# A helical minibinder against MyD88

The target is MyD88, an adaptor protein in innate immune signaling, with this sequence: MLPLAALNMRVRRRLSLFLNVRTQVAADWTALAEEMDFEYLEIRQLETQADPTGRLLDAWQGRPGASVGRLLELLTKLGRDDVLLELGPSIEEDCQKYIAAALEHHHHHH

The starting design was this 65-residue minibinder: MRRFRRRRRSRRSRRRRRRRSRRREGYRRRVKRILKMDKLMEQLDKAPPDEQEEFLEAIIRAMRS

The predicted pose of the binder on its target:
Amino acid sequence: MLPLAALNMRVRRRLSLFLNVRTQVAADWTALAEEMDFEYLEIRQLETQADPTGRLLDAWQGRPGASVGRLLELLTKLGRDDVLLELGPSIEEDCQKYIAAALEHHHHHH
Amino acid sequence: MRRFRRRRRSRRSRRRRRRRSRRREGYRRRVKRILKMDKLMEQLDKAPPDEQEEFLEAIIRAMRS
Repeated sequence: MLPLAALNMRVRRRLSLFLNVRTQVAADWTALAEEMDFEYLEIRQLETQADPTGRLLDAWQGRPGASVGRLLELLTKLGRDDVLLELGPSIEEDCQKYIAAALEHHHHHH
Repeated sequence: MRRFRRRRRSRRSRRRRRRRSRRREGYRRRVKRILKMDKLMEQLDKAPPDEQEEFLEAIIRAMRS
């Protein structure tokens, strides 16, 4: 799996910009948290944070099944193709760099 | 006499729409590539350590196609 740690801080900050903003028509970080099976009280705790999207992703990373691929599937399910359209190139680049770094590390240890 | 000018789409507006449509096609293929990378990395995590380099190289080649 591609861990969320593969995503650069630039990408993670932009995810927060998109998902921290409440709109009348677009799913936000709370809808994402619900799809990740976070409980109501957990979501209420995250609401107290300055960057709830960032804290959500941090908390999710420790759970089974958390991955970049799963994040994209959830955003698609929630109708947030706008996020994927804008961030897709940067996300792909970060994933490619993560895989390349994993190969480089493998070469140095073998 | 007064007449509201009919608004016509400019060439600039049509060009921007074609660019947005092309971006949407490319975005879908990109999402599929990322999902494939995620699945291949899951298979890599299960592979024996002595086979992992070959898997990583194959994944990188697949990403470049």

The site lay mainly on the target's helices, from G69 to H106, with its N-terminal M1 and L2 alongside. It mixed nonpolar side chains, including L72, L84, L85 and I99, with the acidic D81, E86 and E92. Target H106 belongs to a terminal run of histidines that looks like a purification tag. The binder's first helix crossed most of the site, while its second lay against the target's C-terminal helix.

All structures and outcomes here come from a structural model, so they are plausible predictions that no experiment has checked. Each candidate carried one mutation in the binder and was compared with the current lead, initially the starting design.

## Along both binder helices

The first candidate, R24→I in the binder's first helix, was predicted to bind about as well as the starting design. Neither arginine nor isoleucine kept a consistent contact with the target, which probably explains why exchanging a charge for a nonpolar group mattered so little. The mutation was not kept.

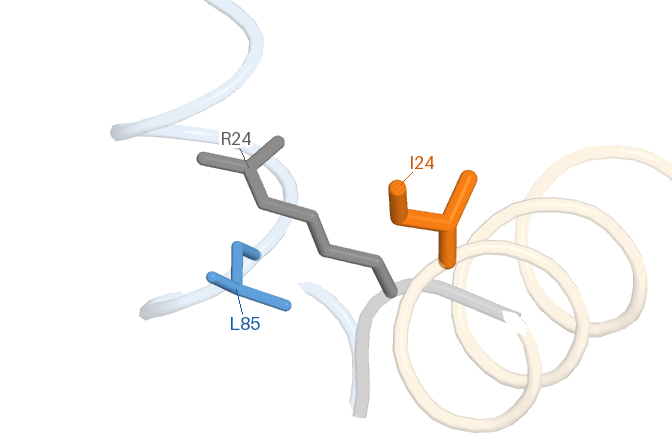
Binder R24→I near target L85, with the old side chain in gray, the new one in orange and the target in blue. Each close-up shows one of several predicted models, with close polar atoms joined by dashes; only those that persist from model to model count as bonds in the text.

I60→W, in the second helix, left predicted affinity essentially unchanged. The isoleucine had rested against target I99 and L103, whereas the tryptophan only grazed I99 and A100. The larger ring thus added no real packing, and the original contacts appeared dispensable. The lead retained I60.

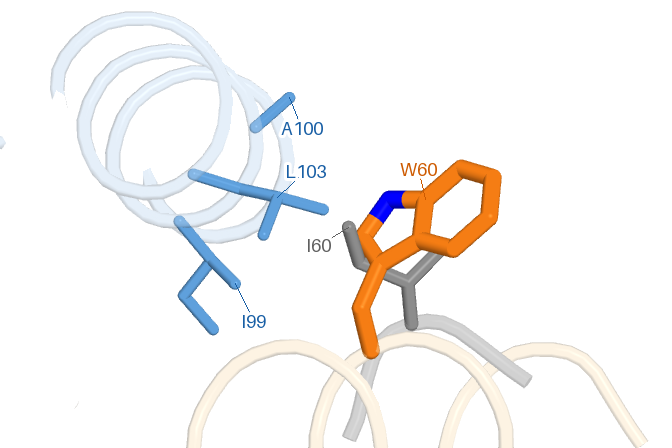
Binder I60→W with target I99, A100 and L103.

With D38→Y, predicted affinity fell sharply. The aspartate had sat against target L2 and G69, hydrogen bonding to the backbone of both and also to S67. The model could not place the tyrosine variant reliably, so its contacts are unknown. A small carboxylate suits a close approach to backbone NH groups, and a bulky ring probably could not reproduce that fit. D38 stayed.

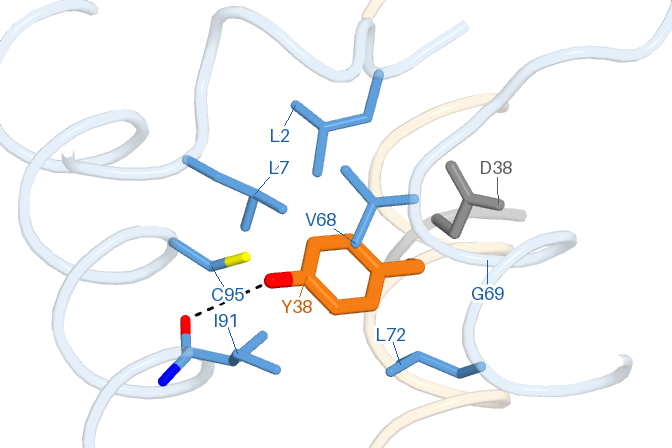
Binder D38→Y with target L2, L7, V68, G69, L72, I91 and C95.

L56→I was predicted to bind much better. In the second helix, the leucine had contacted target A102 and L103, while the isoleucine met L103 and H106. Elsewhere, binder V31 gained contact with target L84 and binder L44 with target H106. Binder I34 lost target I91, and binder E53 lost both its contact with H106 and its hydrogen bond to H107. Moving the side chain's branch closer to the backbone may have let both helices settle differently, though no single contact explains the gain. This candidate became the current lead.

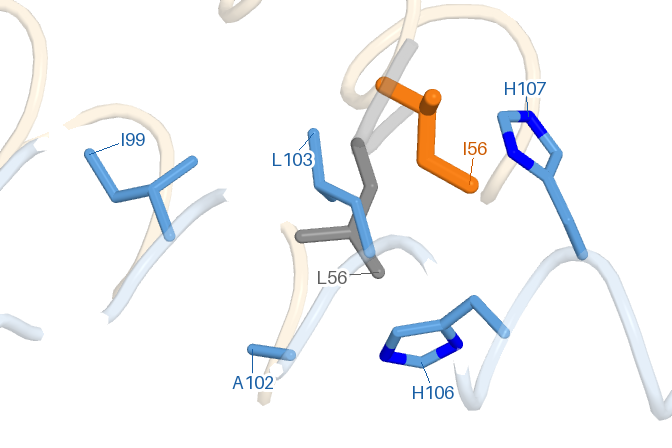
Binder L56→I with target I99, A102, L103, H106 and H107.

For M37→I, in the first helix, predicted affinity decreased. Both side chains touched target I99, and the candidate even added contacts from binder V31 to target L72 and from binder M41 to target Y98. The contacts therefore do not explain the decline, although a flexible, unbranched methionine may fit this space more easily. The mutation was dropped.

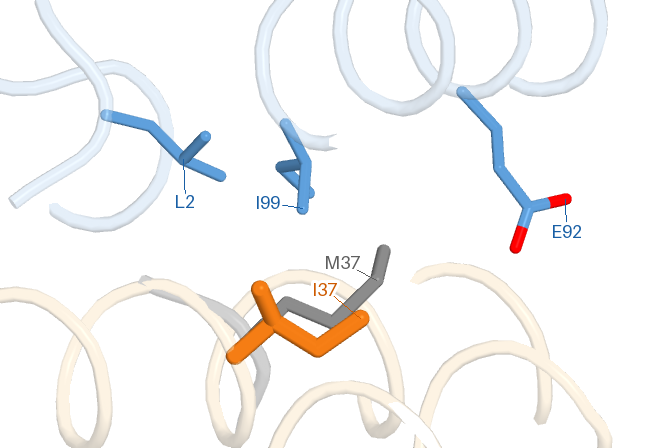
Binder M37→I with target L2, E92 and I99.

The calculation neither favored nor disfavored E42→G. The glutamate had leaned on target M1, which glycine hardly reached, and the backbone hydrogen bond between binder M41 and target M1 also disappeared. These contacts with the very end of the target chain seemed to contribute little. The lead was unchanged.

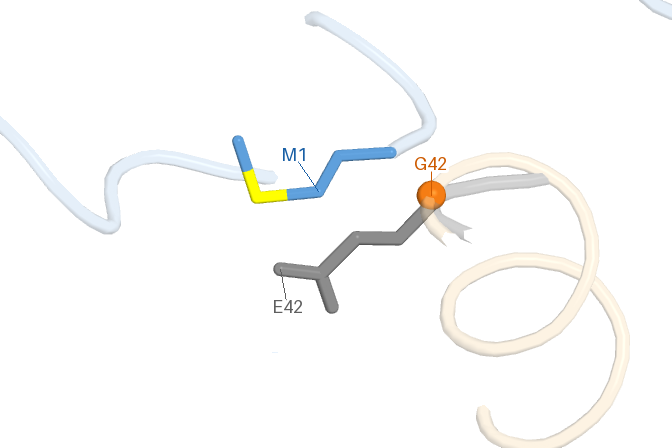
Binder E42→G beside target M1.

## The acidic stretch from target D81 to E92

R30→A was predicted to bind worse than the current lead. The arginine had stretched across target G88 and P89 and formed a salt bridge with E92, whereas alanine only touched E92. New contacts from binder V31 to target L72 and from binder I34 to target I91 did not compensate. Charge and surface coverage were removed together, so this candidate alone could not say which mattered. R30 was retained.

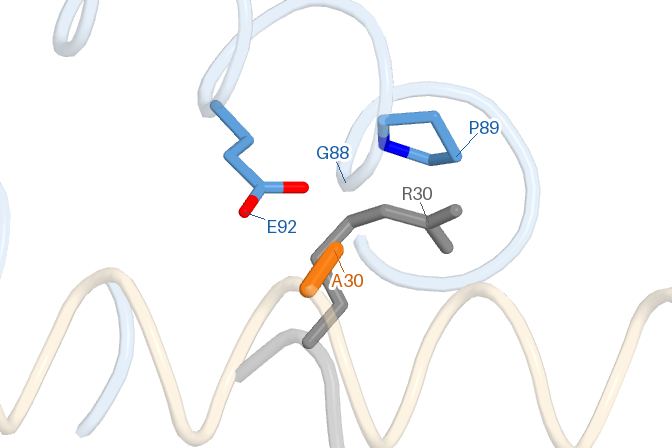
Binder R30→A with target G88, P89 and E92.

R33→M was strongly disfavored by the calculation. The arginine had formed another salt bridge to target E92, but methionine made only glancing contact there, and binder V31 lost its contact with target L84. A nonpolar side chain is a poor partner for a carboxylate, although the result did not separate the loss of charge from other effects of methionine. The mutation was discarded.

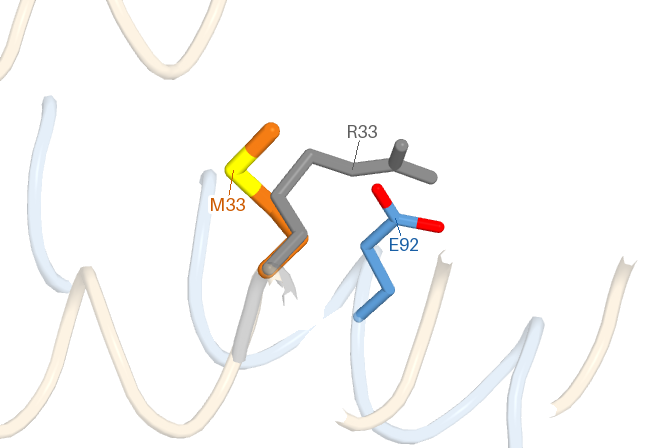
Binder R33→M beside target E92.

R23→M was predicted to be harmless. The arginine had lain against target L85 and paired with E86, while the methionine merely brushed L85. This salt bridge at the edge of the site appeared expendable, perhaps because water competes well for exposed charges. With nothing gained, the lead kept R23.

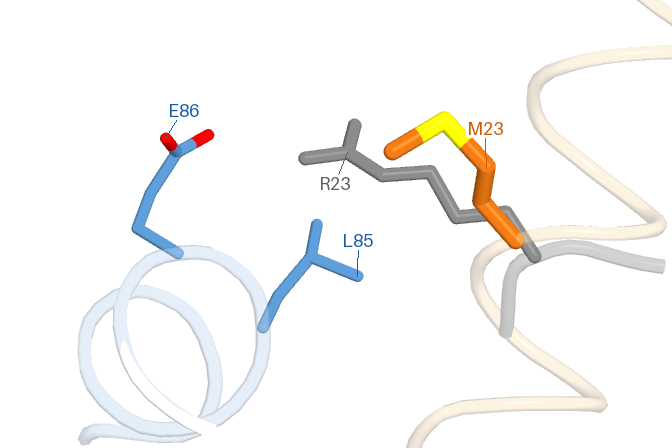
Binder R23→M with target L85 and E86.

Predicted affinity rose with Y27→M. The tyrosine had contacted target D81, L84 and L85 and hydrogen bonded to D81. Methionine gave up that bond but still met the same residues, and binder V31 gained contact with target L72. A flexible nonpolar chain may conform to the leucines better than a rigid ring, letting the neighboring helical turn come closer. This candidate, carrying I56 and M27, became the current lead.

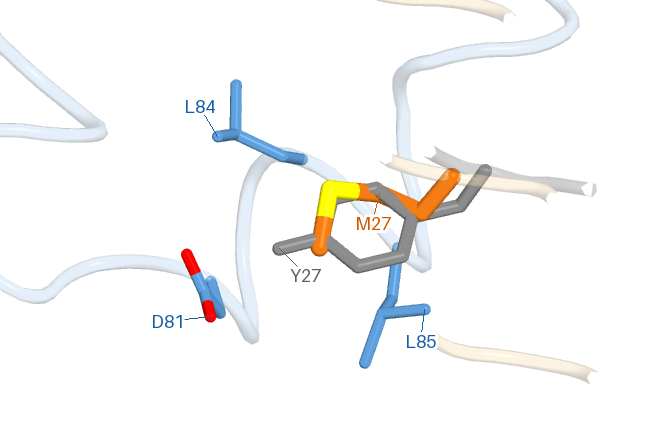
Binder Y27→M with target D81, L84 and L85.

## Contacts at target M1, Q96, E86 and E92

E42→G, tried again on the new lead, made no appreciable difference to predicted affinity. Contact with target M1 again dwindled, this time without loss of the neighboring backbone hydrogen bond. Similar outcomes on two backgrounds suggested that the glutamate side chain was optional. The mutation was not adopted.

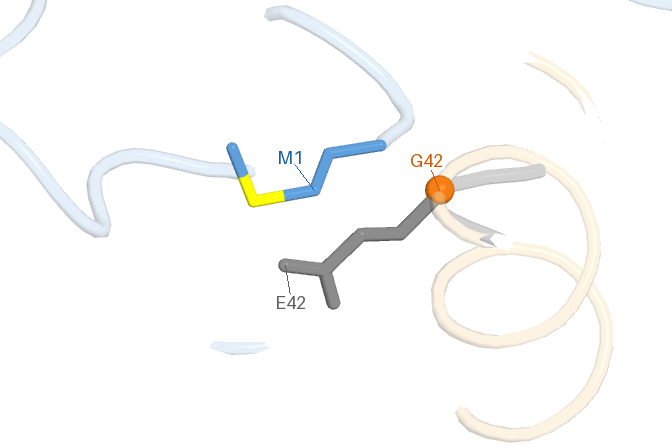
Binder E42→G and target M1, on the lead carrying M27.

M63→T, near the end of the second helix, was predicted to be harmful. Methionine had spanned target Q96 and I99, while threonine reached only I99. The shorter, branched side chain probably covered too little of the target helix, and it is also less inclined to form a helix itself. M63 remained.

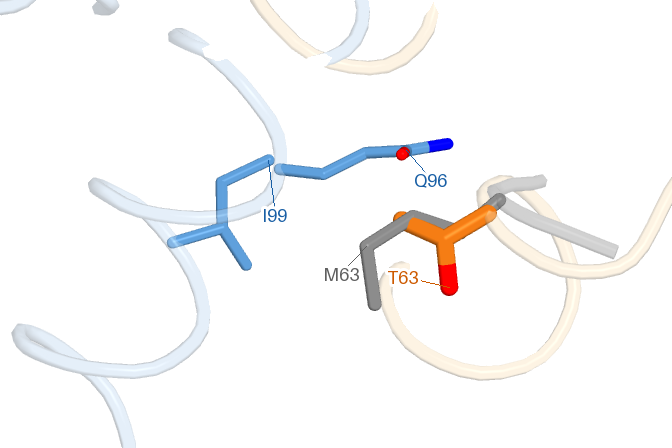
Binder M63→T with target Q96 and I99.

With R23→K, the binder was predicted to bind about as well as before. Lysine preserved the positive charge, yet it lost the salt bridge to target E86 and scarcely reached L85. As with methionine, giving up the arginine's contacts had no clear cost, which suggested a permissive position. The lead stayed as it was.

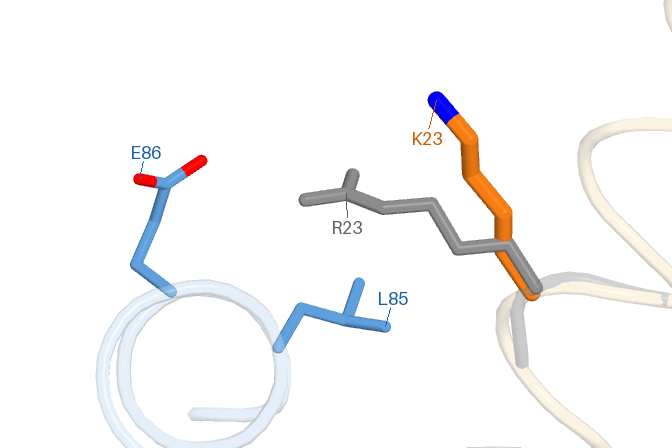
Binder R23→K with target L85 and E86.

R33→H came out neutral in the calculation. Histidine lost the salt bridge and only skimmed target E92, and binder I59 lost contact with target I99. Since histidine and methionine both gave up the bridge, its loss alone could not explain the large penalty for methionine. A polar side chain may be more acceptable beside E92, but the contacts did not settle this, and the two mutations were made on different leads. R33 was kept.

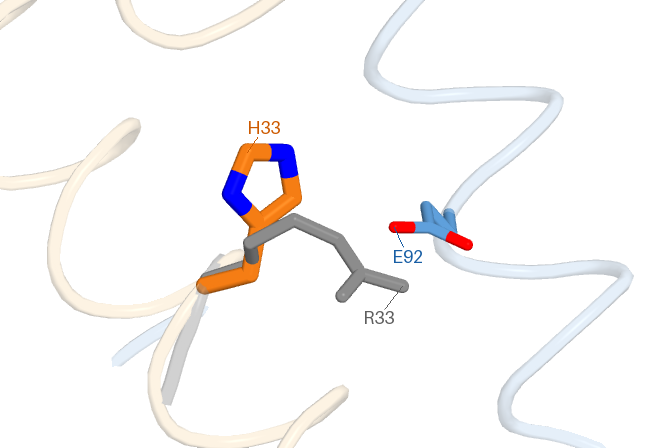
Binder R33→H beside target E92.

## Packing from target G69 to I99

Predicted affinity held steady with R30→I. Isoleucine could not form the salt bridge, but it still covered target G88, P89 and E92. Binder R24 also gained contact with target L85, as did binder I34 with target I91. Set beside the alanine result, this suggested that position 30 needed enough bulk to cover G88 and P89 more than it needed a charge. The candidate did not replace the lead.

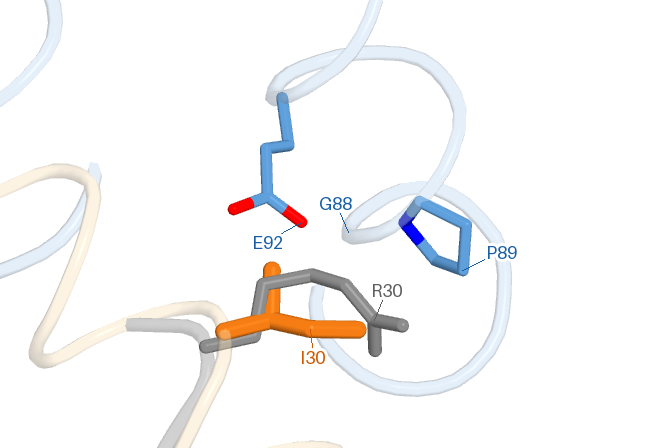
Binder R30→I with target G88, P89 and E92.

L35→I was predicted to be neither helpful nor harmful. Isoleucine kept the leucine's contacts with target G69 and E73 and added L72. Either isomer seemed able to cover this part of the target helix, and the extra contact brought no evident benefit. L35 stayed.

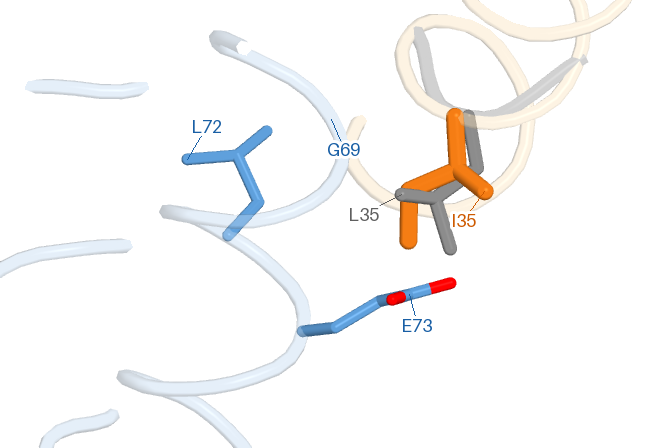
Binder L35→I with target G69, L72 and E73.

The reverse exchange one residue earlier, I34→L, produced little change in predicted affinity. Leucine maintained contact with target L72 and E92 and also reached C95. However, binder V31 lost target L72, binder I59 lost target I99 and binder M63 lost target Q96. The local gain may have been offset by looser packing elsewhere. The mutation was not carried forward.

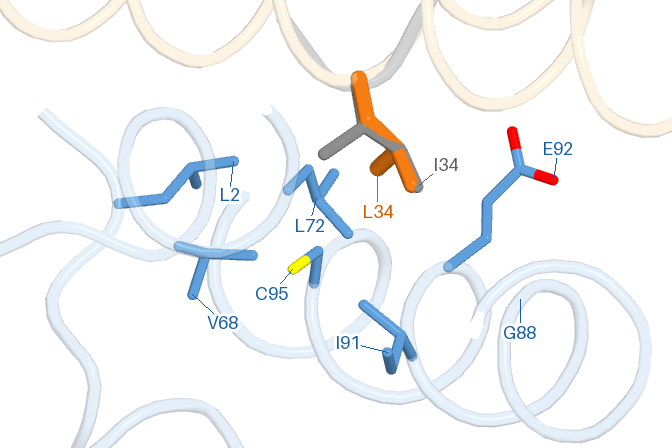
Binder I34→L with target L2, V68, L72, G88, I91, E92 and C95.

M63→R was predicted to bind on a par with the current lead. Arginine preserved the methionine's contacts with target Q96 and I99, extended to A100, and hydrogen bonded to Q96, including its backbone. Binder R24 gained target L85 and binder M37 gained target Q96, while binder Q52 lost a hydrogen bond to target H106 and binder I59 lost target I99. Taken with the threonine result, this suggested that a long side chain suited position 63, whether charged or not. The lead kept M63.

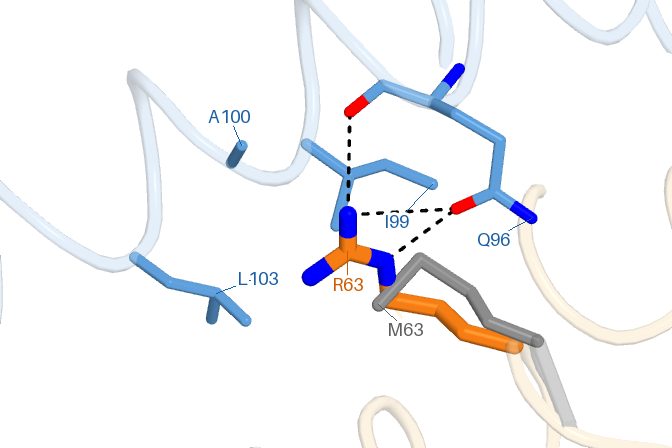
Binder M63→R with target Q96, I99, A100 and L103.

## The complex and what the site favors

The best design combined L56→I and Y27→M. It had a confidently modelled interface and was predicted to bind far better than the starting design.

Its sequence was: MRRFRRRRRSRRSRRRRRRRSRRREGMRRRVKRILKMDKLMEQLDKAPPDEQEEFIEAIIRAMRS

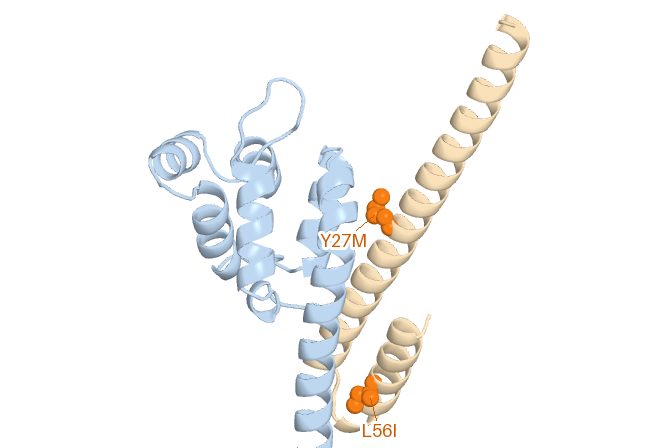
The whole final complex, with the target in pale blue, the binder in pale orange and the side chains that differ from the start as orange spheres.

The predictions favored nonpolar side chains of the right shape at both ends of the site: binder M27 against target L84 and L85, and binder I56 against target L103 and H106. The latter sits by the apparent tag, so its benefit may not transfer to native MyD88. Between them, binder V31, I34 and L35 covered the surface around target L72, with either leucine or isoleucine accepted at 34 and 35. Against target I99, methionine was preferred to isoleucine at binder position 37, and position 63 did best with a long side chain such as methionine or arginine.

Among the polar positions, the calculations favored keeping binder D38 against the backbone of target L2 and G69. Near target E92, they favored arginine or histidine at binder position 33, and enough bulk at position 30 to cover target G88 and P89. Binder positions 23, 24, 42 and 60 tolerated the substitutions tried, without gain. The changes to avoid, on these predictions, were tyrosine at 38 and methionine at 33 above all, followed by alanine at 30, isoleucine at 37 and threonine at 63.